The target is a DUF7344 domain-containing protein from Halomicroarcula.

Target sequence, possibly one domain of the protein: MSNTTTVRSDGWGELAHLSANERYRLLASDRRRVLLDALKETTVPTALASLATEVAAREEGVDAGDDEAVERVAVTLHHNHLPRMEDADLLRYDATTNCVVAESVSME

Starting nanobody (VHH), numbered sequentially along the chain: QVQLQESGGGLVAAGGSLRLSCAASGNTFNIVNRGWYRQAPGKERELVASISSRGRTDYADSVKGRFTISRDNAKNTVYLAMASLKPEDTAVYYCAAVERTSPSPYFSGLKLKSYWGQGTQVTVSS

Predicted structure:
């Protein structure tokens, strides 16, 4: 049986290396919480456009069929949310290729 | 290719006002978002305000009601009007632009490229 204990189906175990204050600040954004949940259901590497579409589909009040709405989500992921998550060692985001290329969950 | 140039930073007393400008040059046809970010010493860069090509605005909660982003398309310039300034607003302010570089719309795969200004210091004294 493989050891995948750092991946949890519904919890925030991937944040266990953060202090309580860091975790609180990261989870204060509703969009970042939706993004974290979306990442659990995607395989890396994954494109910004795919993540933005998935986030838009999960958010109330966002029409995921509206290209402009999805683009607005993508801008916030690119400029704000993905860099913050990278700074917290949750993932690696390649801003040049617009891809999440790794998830830093196996820090044994 | 897009070049951004900020101006308008400086020292201001608490309660005062300041207006930042960000002039863009180069080909801005595919710019879909312009905005302002700030970074205080020892802190992460954070969004302050942004405006889309269609005029939709977004603000950080900490600045709502005090800051206003606007644009002048004839001058290719975006402004940040800052009022009721607090010492906590002290930071280097960067303007940013996002270009959509994706090809045809029938091939999905939104691609974004960011451009940043050099930053302008805003210092709010008590």
């Amino acid at each position: 049986m493989s050891n995948t204990t750092t991946v949890r189906s519904d919890g925030w175990g991937e944040l266990a290396h953060l202090s309580a204050n860091e975790r609180y600040r990261l989870l204060a954004s509703d969009r970042r919480r939706v993004l974290l949940d979306a990442l659990k259901e995607t395989t890396v590497p994954t494109a910004l456009a795919s993540l933005a579409t998935e986030v838009a589909a999960r958010e109330e009040g966002v029409d995921a069929g509206d290209d402009e709405a999805v683009e607005r989500v993508a801008v916030t992921l690119h400029h704000n949310h993905l860099p913050r998550m990278e700074d917290a060692d949750l993932l690696r985001y390649d801003a040049t290729t617009n891809c999440v290329v790794a998830e830093s969950v196996s820090m044994e | 290719q897009v070049q951004l140039q900020e101006s308008g930073g400086g020292l201001v007393a608490a309660g005062g006002s300041l207006r930042l400008s960000c002039a863009a040059s180069g080909n801005t046809f595919n710019i879909v978002n312009r905005g302002w970010y700030r970074q205080a010493p020892g802190k992460e860069r954070e969004l302050v305000a942004s405006i889309s090509s269609r005029g939709r605005t977004d603000y950080a909660d900490s600045v709502k009601g005090r800051f206003t982003i606007s644009r002048d398309n004839a001058k290719n310039t975006v402004y940040l009007a800052m009022a009721s300034l607090k010492p906590e607003d002290t930071a280097v302010y960067y303007c940013a632009a996002v270009e959509r570089t994706s090809p045809s719309p029938y091939f999905s795969g939104l691609k974004l490229k960011s451009y940043w200004g050099q930053g302008t210091q805003v210092t709010v004294s008590s």

All structures here are computed, so every effect on binding is a prediction and not a measurement.

The first variant carries p.Arg56Tyr in the binder's CDR2, a change predicted to stabilize the complex. The original arginine lies against the target's Arg72, bringing like charges together. Tyrosine keeps the contact with Arg72 and also rests against the target's Glu68. The gain probably comes from relieving the repulsion while still covering this helical surface with a large side chain. It comes despite the loss of a hydrogen bond from the binder's framework Tyr37 to the target's His79. Tyr56 is carried forward.

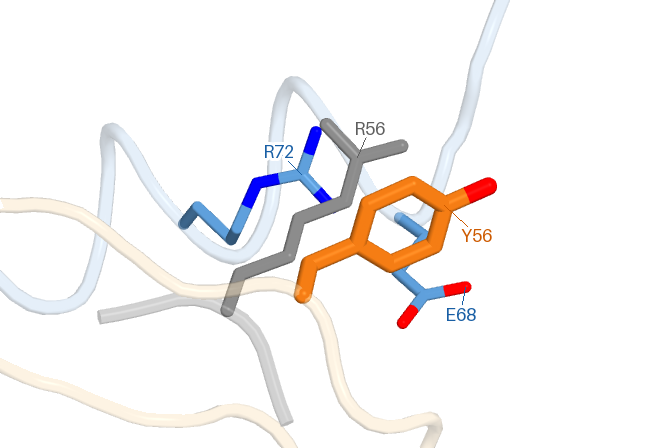
Close-up of p.Arg56Tyr beside the target's Glu68 and Arg72, with the old side chain in gray, the new one in orange and target residues in blue. Throughout, dashed lines are the polar contacts of just the one model drawn; the text follows the consensus of the predictions, so the two can differ.

Combining p.Ser114Ile and p.Tyr115Phe in CDR3 is predicted to destabilize the complex severely. In the best design so far, the binder's Ser114 hydrogen-bonds to the target's His78 and His79 and sits snugly against the latter, while Tyr115 only grazes His79. The variant cannot be placed reliably on the target, so there are no new contacts to read. Isoleucine is bulkier than serine and has no hydroxyl, which makes it the likelier cause, but the changes are not separated here. Both are dropped.

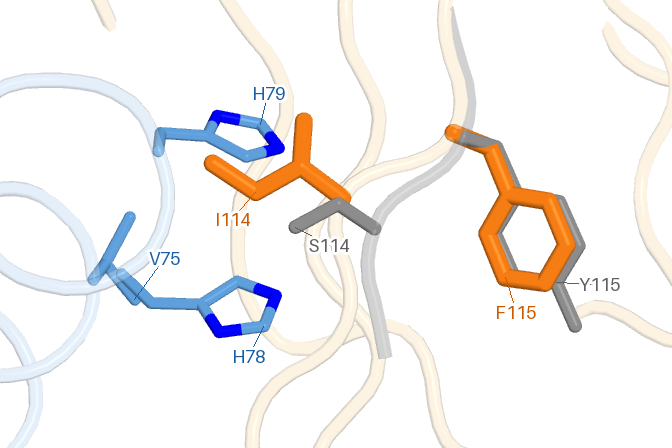
Close-up of p.Ser114Ile and p.Tyr115Phe, laid onto the earlier design's pose, with the target's Val75, His78 and His79.

The next pair in CDR3, p.Phe107Leu and p.Ser114His, is also predicted to destabilize the complex greatly. Before the changes, the binder's Phe107 lies against the target's Ala49, Val70 and Glu71, and Ser114 bonds to the target's histidines. Afterward, no dependable binding arrangement emerges. Histidine can form hydrogen bonds, but its ring may not fit where a small hydroxyl does. The leucine could contribute too, and neither change is kept.

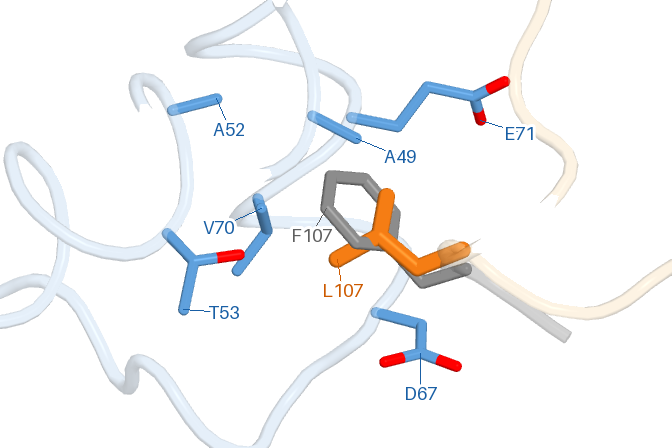
Close-up of p.Phe107Leu with nearby target residues, including Ala49, Asp67, Val70 and Glu71.

On its own, p.Phe107Ile is predicted to stabilize the complex. Isoleucine retains the contacts that phenylalanine makes with the target's Val70 and Glu71, giving up Ala49 and reaching Asp67 instead. An aromatic ring is evidently not required at this binder position. A smaller, branched side chain may sit more comfortably here, although the exchange of contacts does not by itself explain the gain. This variant becomes the best design so far.

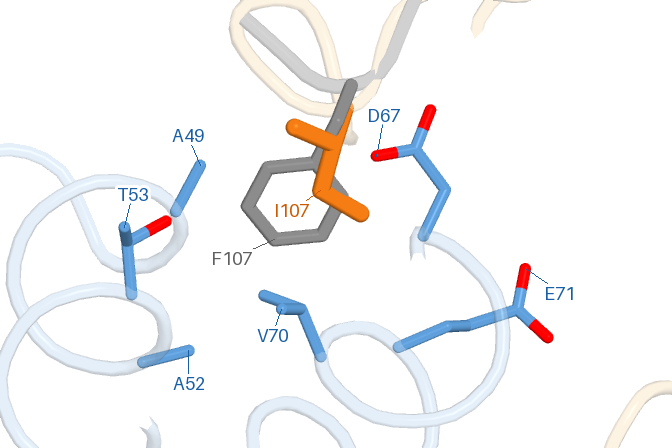
Close-up of p.Phe107Ile with nearby target residues, including Ala49, Asp67, Val70 and Glu71.

A variant with p.Ile107Val and p.Leu110Phe, both in CDR3, is predicted to stabilize the complex further. Valine at binder position 107 has no persistent contact with the target, whereas isoleucine touches Asp67, Val70 and Glu71. At position 110, leucine only skims the target's Ala49, Glu71, Ala74 and Asn98, but phenylalanine settles against Ala49, Val70, Glu71 and Ala74. Small nonpolar residues such as these alanines and valine leave room for a broad ring, so Phe110 plausibly takes over the patch that residue 107 vacates.

Elsewhere, the binder's Val98 loses contact with the target's His79, and its Lys111 loses a hydrogen bond to the backbone of the target's Thr97. The gain belongs to the pair of changes, and both are carried forward.

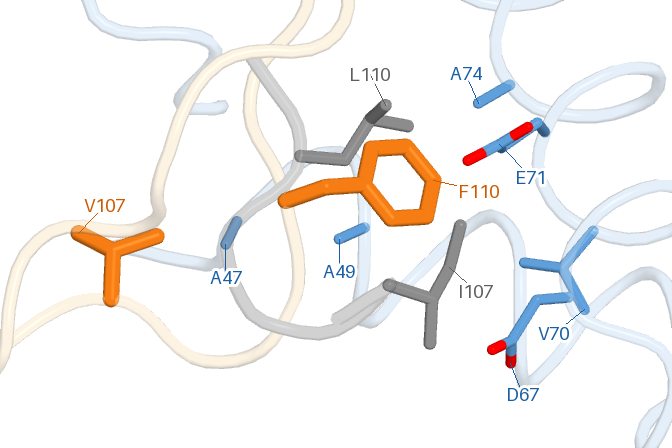
Close-up of p.Leu110Phe and p.Ile107Val with the target's Ala47, Ala49, Asp67, Val70, Glu71 and Ala74.

The CDR2 change p.Arg54Lys is predicted to cause a large destabilization of the complex. Like arginine, lysine lies against the target's Glu68 and forms a salt bridge with it. The only contact lost is elsewhere, between the binder's Phe110 and the target's Glu71. Arginine's flat guanidinium group offers different hydrogen-bonding geometry from lysine's amine, but the contacts do not account for so large an effect. Arg54 stays.

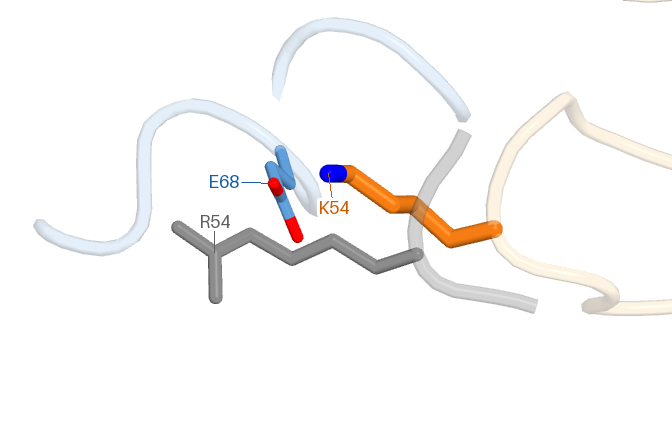
Close-up of p.Arg54Lys with the target's Glu68.

With p.Ser114Gly in CDR3, the prediction is again a strongly destabilized complex. Glycine has no side chain to hydrogen-bond with the target's His78 and His79, and it remains only loosely in touch with them. The binder's Tyr37, which in the best design so far is once more bonded to His79, loses both that bond and its close contact. This single change shows that Ser114 matters in the models. Its hydroxyl probably helps hold the surrounding binder residues against the histidines, and the serine is retained.

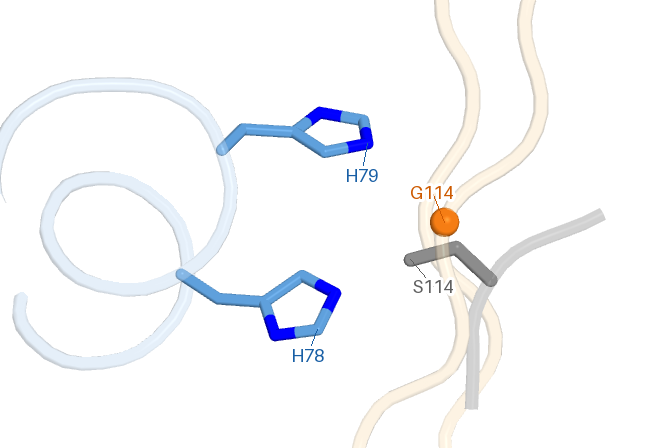
Close-up of p.Ser114Gly with the target's His78 and His79.

At the same position, p.Ser114Tyr is predicted to destabilize the complex sharply. The serine's bonds to the target's His78 and His79 give way to a model with no trustworthy placement of the binder. Tyrosine does have a hydroxyl, but it sits at the far end of a large ring. Taken with the glycine result, this suggests that the site needs a hydrogen-bonding group close to the backbone and has little room for more. The change is discarded.

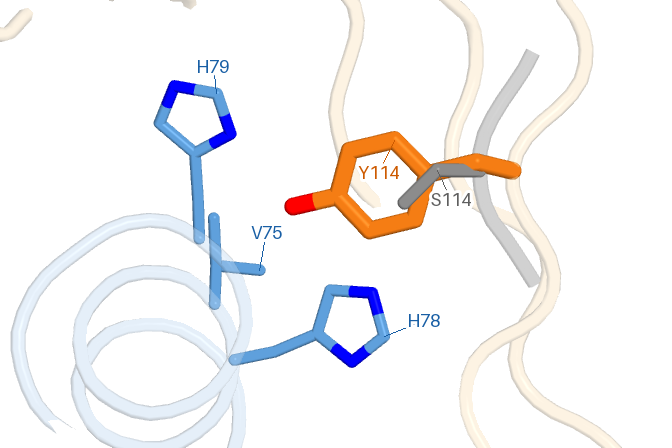
Close-up of p.Ser114Tyr with the target's Val75, His78 and His79.

Together, p.Tyr56Ser in CDR2 and p.Phe110Leu in CDR3 are predicted to destabilize the complex substantially. Serine makes only glancing contact with the target's Arg72, against which tyrosine rests. Leucine merely brushes the target's Ala49, Glu71, Ala74 and Asn98, in place of the ring's close fit over Ala49, Val70, Glu71 and Ala74. The binder shifts on the target, and its Val107 comes to touch the target's Val70. Losing aromatic surface is a plausible cause, though this variant cannot tell which position matters more. Neither change is kept.

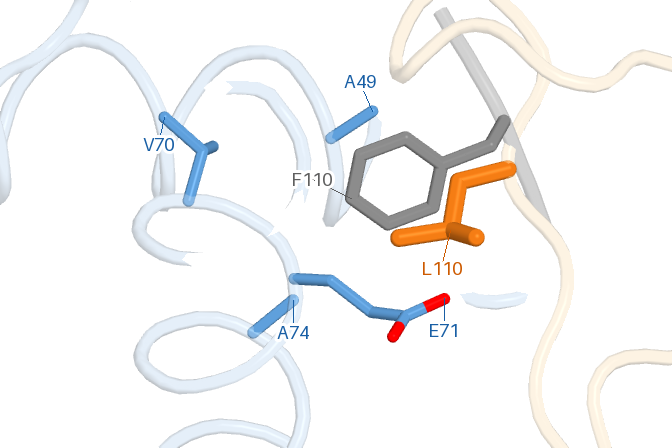
Close-up of p.Phe110Leu with the target's Ala49, Val70, Glu71 and Ala74.

Introducing p.Val98Thr in CDR3 is predicted to leave the complex much less stable. Threonine keeps valine's contact with the target's Val75 and adds both contact and a hydrogen bond with His79, so the contacts alone would suggest a gain. One possible explanation is that burying a hydroxyl beside the nonpolar Val75 costs more than the new bond returns, especially as His79 already has polar partners on the binder. An extra hydrogen bond is not necessarily an improvement, and the binder keeps Val98.

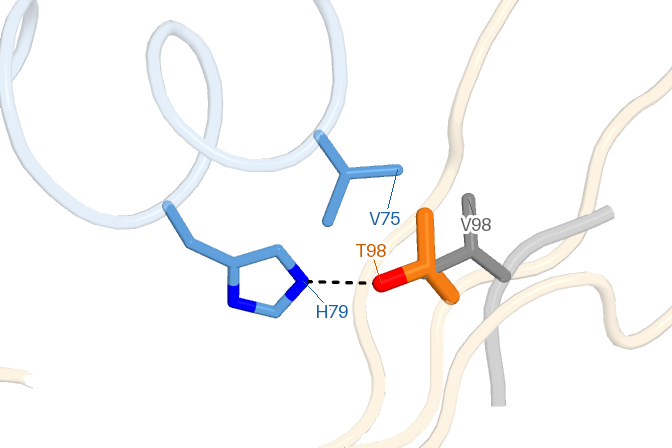
Close-up of p.Val98Thr with the target's Val75 and His79.

Another CDR3 change, p.Arg100Lys, is predicted to stabilize the complex. Lysine preserves both the close contact and the salt bridge that arginine makes with the target's Glu71. Around it, the binder's Ser52 gains a hydrogen bond to the target's Glu68, while Phe110 loses contact with Glu71. The slimmer side chain may let the neighboring loops settle better while supplying the same charge, but that is an inference from small differences. Lys100 joins the best design so far.

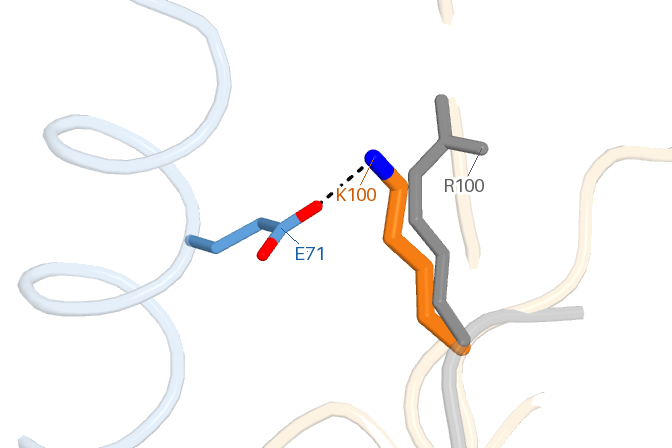
Close-up of p.Arg100Lys with the target's Glu71.

Pairing p.Tyr56Gly in CDR2 with p.Phe110Met in CDR3 is predicted to destabilize the complex heavily. Glycine scarcely reaches the target's Glu68 and Arg72, both of which tyrosine covers. Methionine keeps phenylalanine's contacts with the target's Ala49, Val70 and Ala74 and adds Glu71. The visible loss is therefore at position 56, where glycine may also loosen the loop, yet a flexible methionine need not match a rigid ring just because it touches the same residues. The cause stays unresolved, and both changes are dropped.

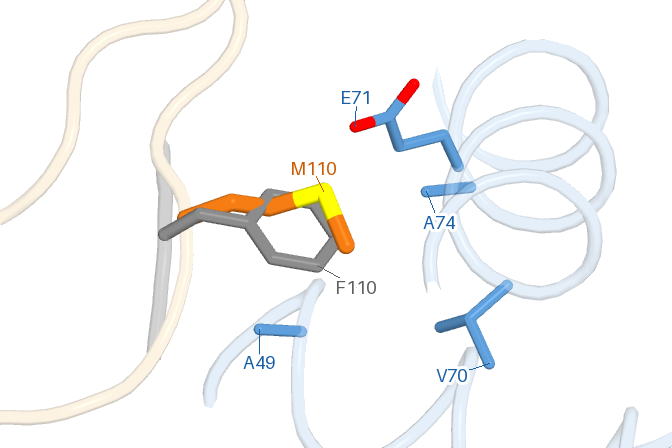
Close-up of p.Phe110Met with the target's Ala49, Val70, Glu71 and Ala74.

Made alone, p.Phe110Leu is predicted to destabilize the complex by a wide margin. Leucine rests against the target's Glu71 but gives up the ring's contacts with Ala49, Val70 and Ala74. The binder's Ser52 also loses its hydrogen bond to the target's Glu68, and Lys100 no longer fits closely against Glu71. New contacts from the binder's Val98 to His79, and from Val107 to Asp67 and Val70, do not compensate. This variant isolates the value of Phe110, which probably lies in filling the nonpolar patch as leucine cannot. The phenylalanine stays.

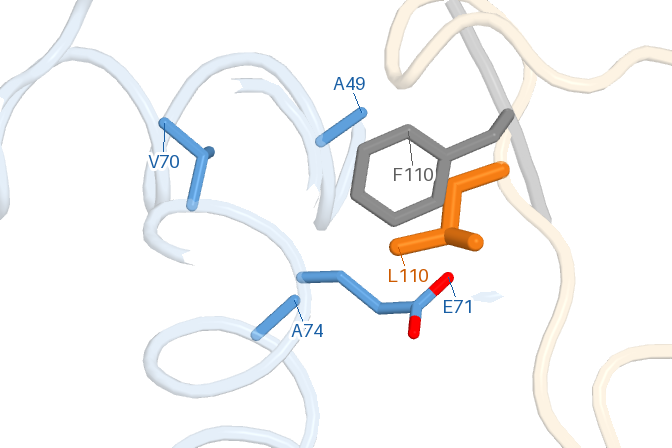
Close-up of p.Phe110Leu with the target's Ala49, Val70, Glu71 and Ala74.

The combination of p.Arg54Lys in CDR2 and p.Gly109Ala in CDR3 is predicted to leave the stability of the complex essentially unchanged. Lysine stays against the target's Glu68 but lacks arginine's salt bridge. Alanine has no lasting contact with the target, where glycine just grazes Ala49. The earlier lysine variant fared far worse even with its salt bridge intact, so that bridge cannot explain both results. Ala109 or the Lys100 now present may offset the cost, but the contacts do not show how. The best design so far stands.

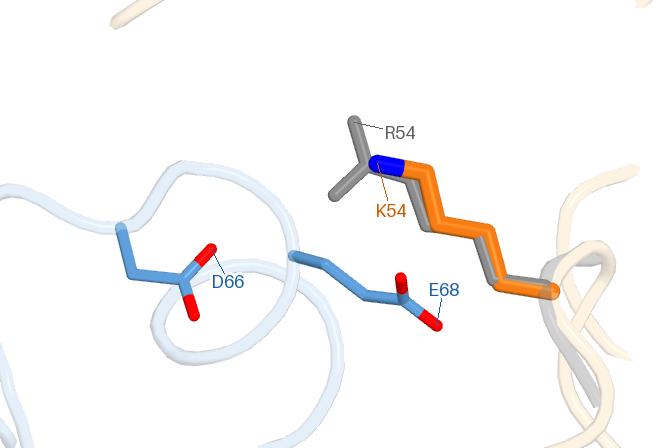
Close-up of p.Arg54Lys with the target's Asp66 and Glu68.

By itself, p.Tyr56Ser is predicted neither to stabilize nor to destabilize the complex appreciably. Tyrosine lies across the target's Glu68 and Arg72, whereas serine hydrogen-bonds to Glu68 and still touches Arg72. The binder's Asp58 also gains a salt bridge with Arg72, so polar interactions seem to make up for the missing ring. This points to the leucine as the main problem in the earlier pairing of p.Tyr56Ser with p.Phe110Leu, although that design still had Arg100. With no clear gain, Tyr56 remains.

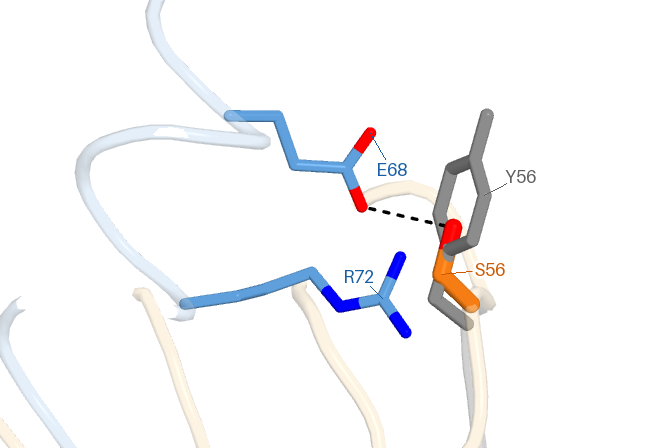
Close-up of p.Tyr56Ser with the target's Glu68 and Arg72.

For p.Tyr56Gln, the predicted stability of the complex is likewise about the same. Glutamine makes only slight contact with the target's Glu68 and Arg72, but the salt bridge from the binder's Asp58 to Arg72 appears again. Since tyrosine, serine and glutamine perform similarly, the original gain at position 56 probably owes more to removing a positive charge than to adding a ring. Glutamine is not adopted.

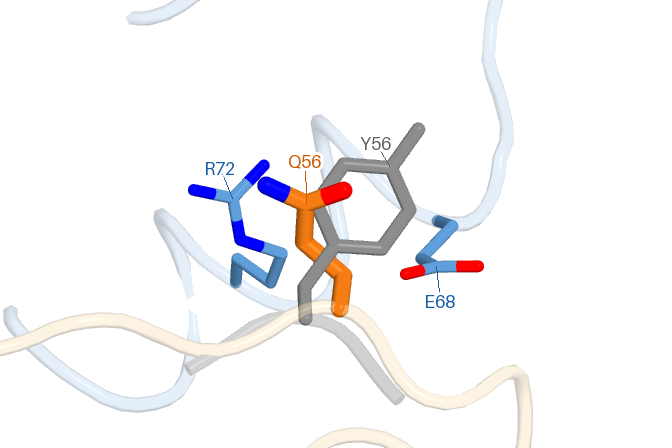
Close-up of p.Tyr56Gln with the target's Glu68 and Arg72.

The best design overall is the variant that introduced Lys100. Relative to the start it carries p.Arg56Tyr, p.Arg100Lys, p.Phe107Val and p.Leu110Phe. It is predicted to form a far more stable complex, and its interface is modeled with confidence.

Final sequence: QVQLQESGGGLVAAGGSLRLSCAASGNTFNIVNRGWYRQAPGKERELVASISSRGYTDYADSVKGRFTISRDNAKNTVYLAMASLKPEDTAVYYCAAVEKTSPSPYVSGFKLKSYWGQGTQVTVSS

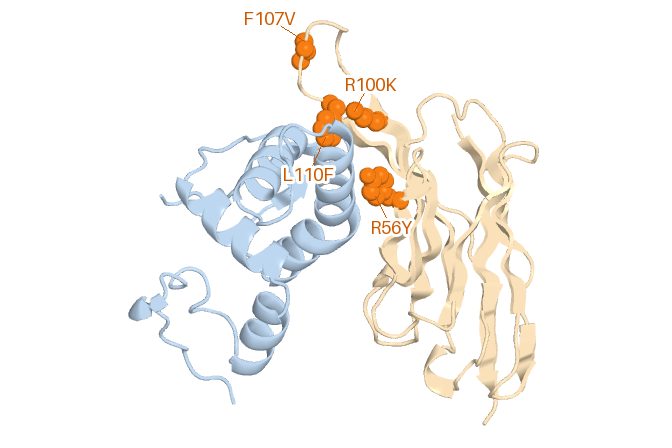
The whole final complex, with the target in pale blue, the binder in pale orange and the side chains that differ from the start as orange spheres.

The predictions favor a binder that covers the target's helical surface from Glu68 to His79, along with neighboring Leu48 and Ala49. The patch formed by the target's Ala49, Val70 and Ala74 is best served by phenylalanine at binder position 110, with a smaller branched residue at 107. The target's Val75 suits a nonpolar valine at binder position 98. The binder's Leu112, never varied, lies against Leu48, Ala74, Val75 and His78 and makes a backbone hydrogen bond to Asn98. The target's His78 and His79 call for the small hydroxyl of the binder's Ser114, with framework Tyr37 and Trp116 also meeting His79.

Among the charged sites, the target's Glu71 favors lysine over arginine at binder position 100. Arginine is the safer choice at 54, opposite Glu68, and an uncharged tyrosine, serine or glutamine suits 56, beside Arg72. The final model also pairs the binder's framework Glu44 with the target's Arg84, a salt bridge that no variant tests. The predictions argue against a positive charge next to the target's Arg72, leucine at binder position 110, threonine at 98, and either removing or enlarging the side chain of Ser114.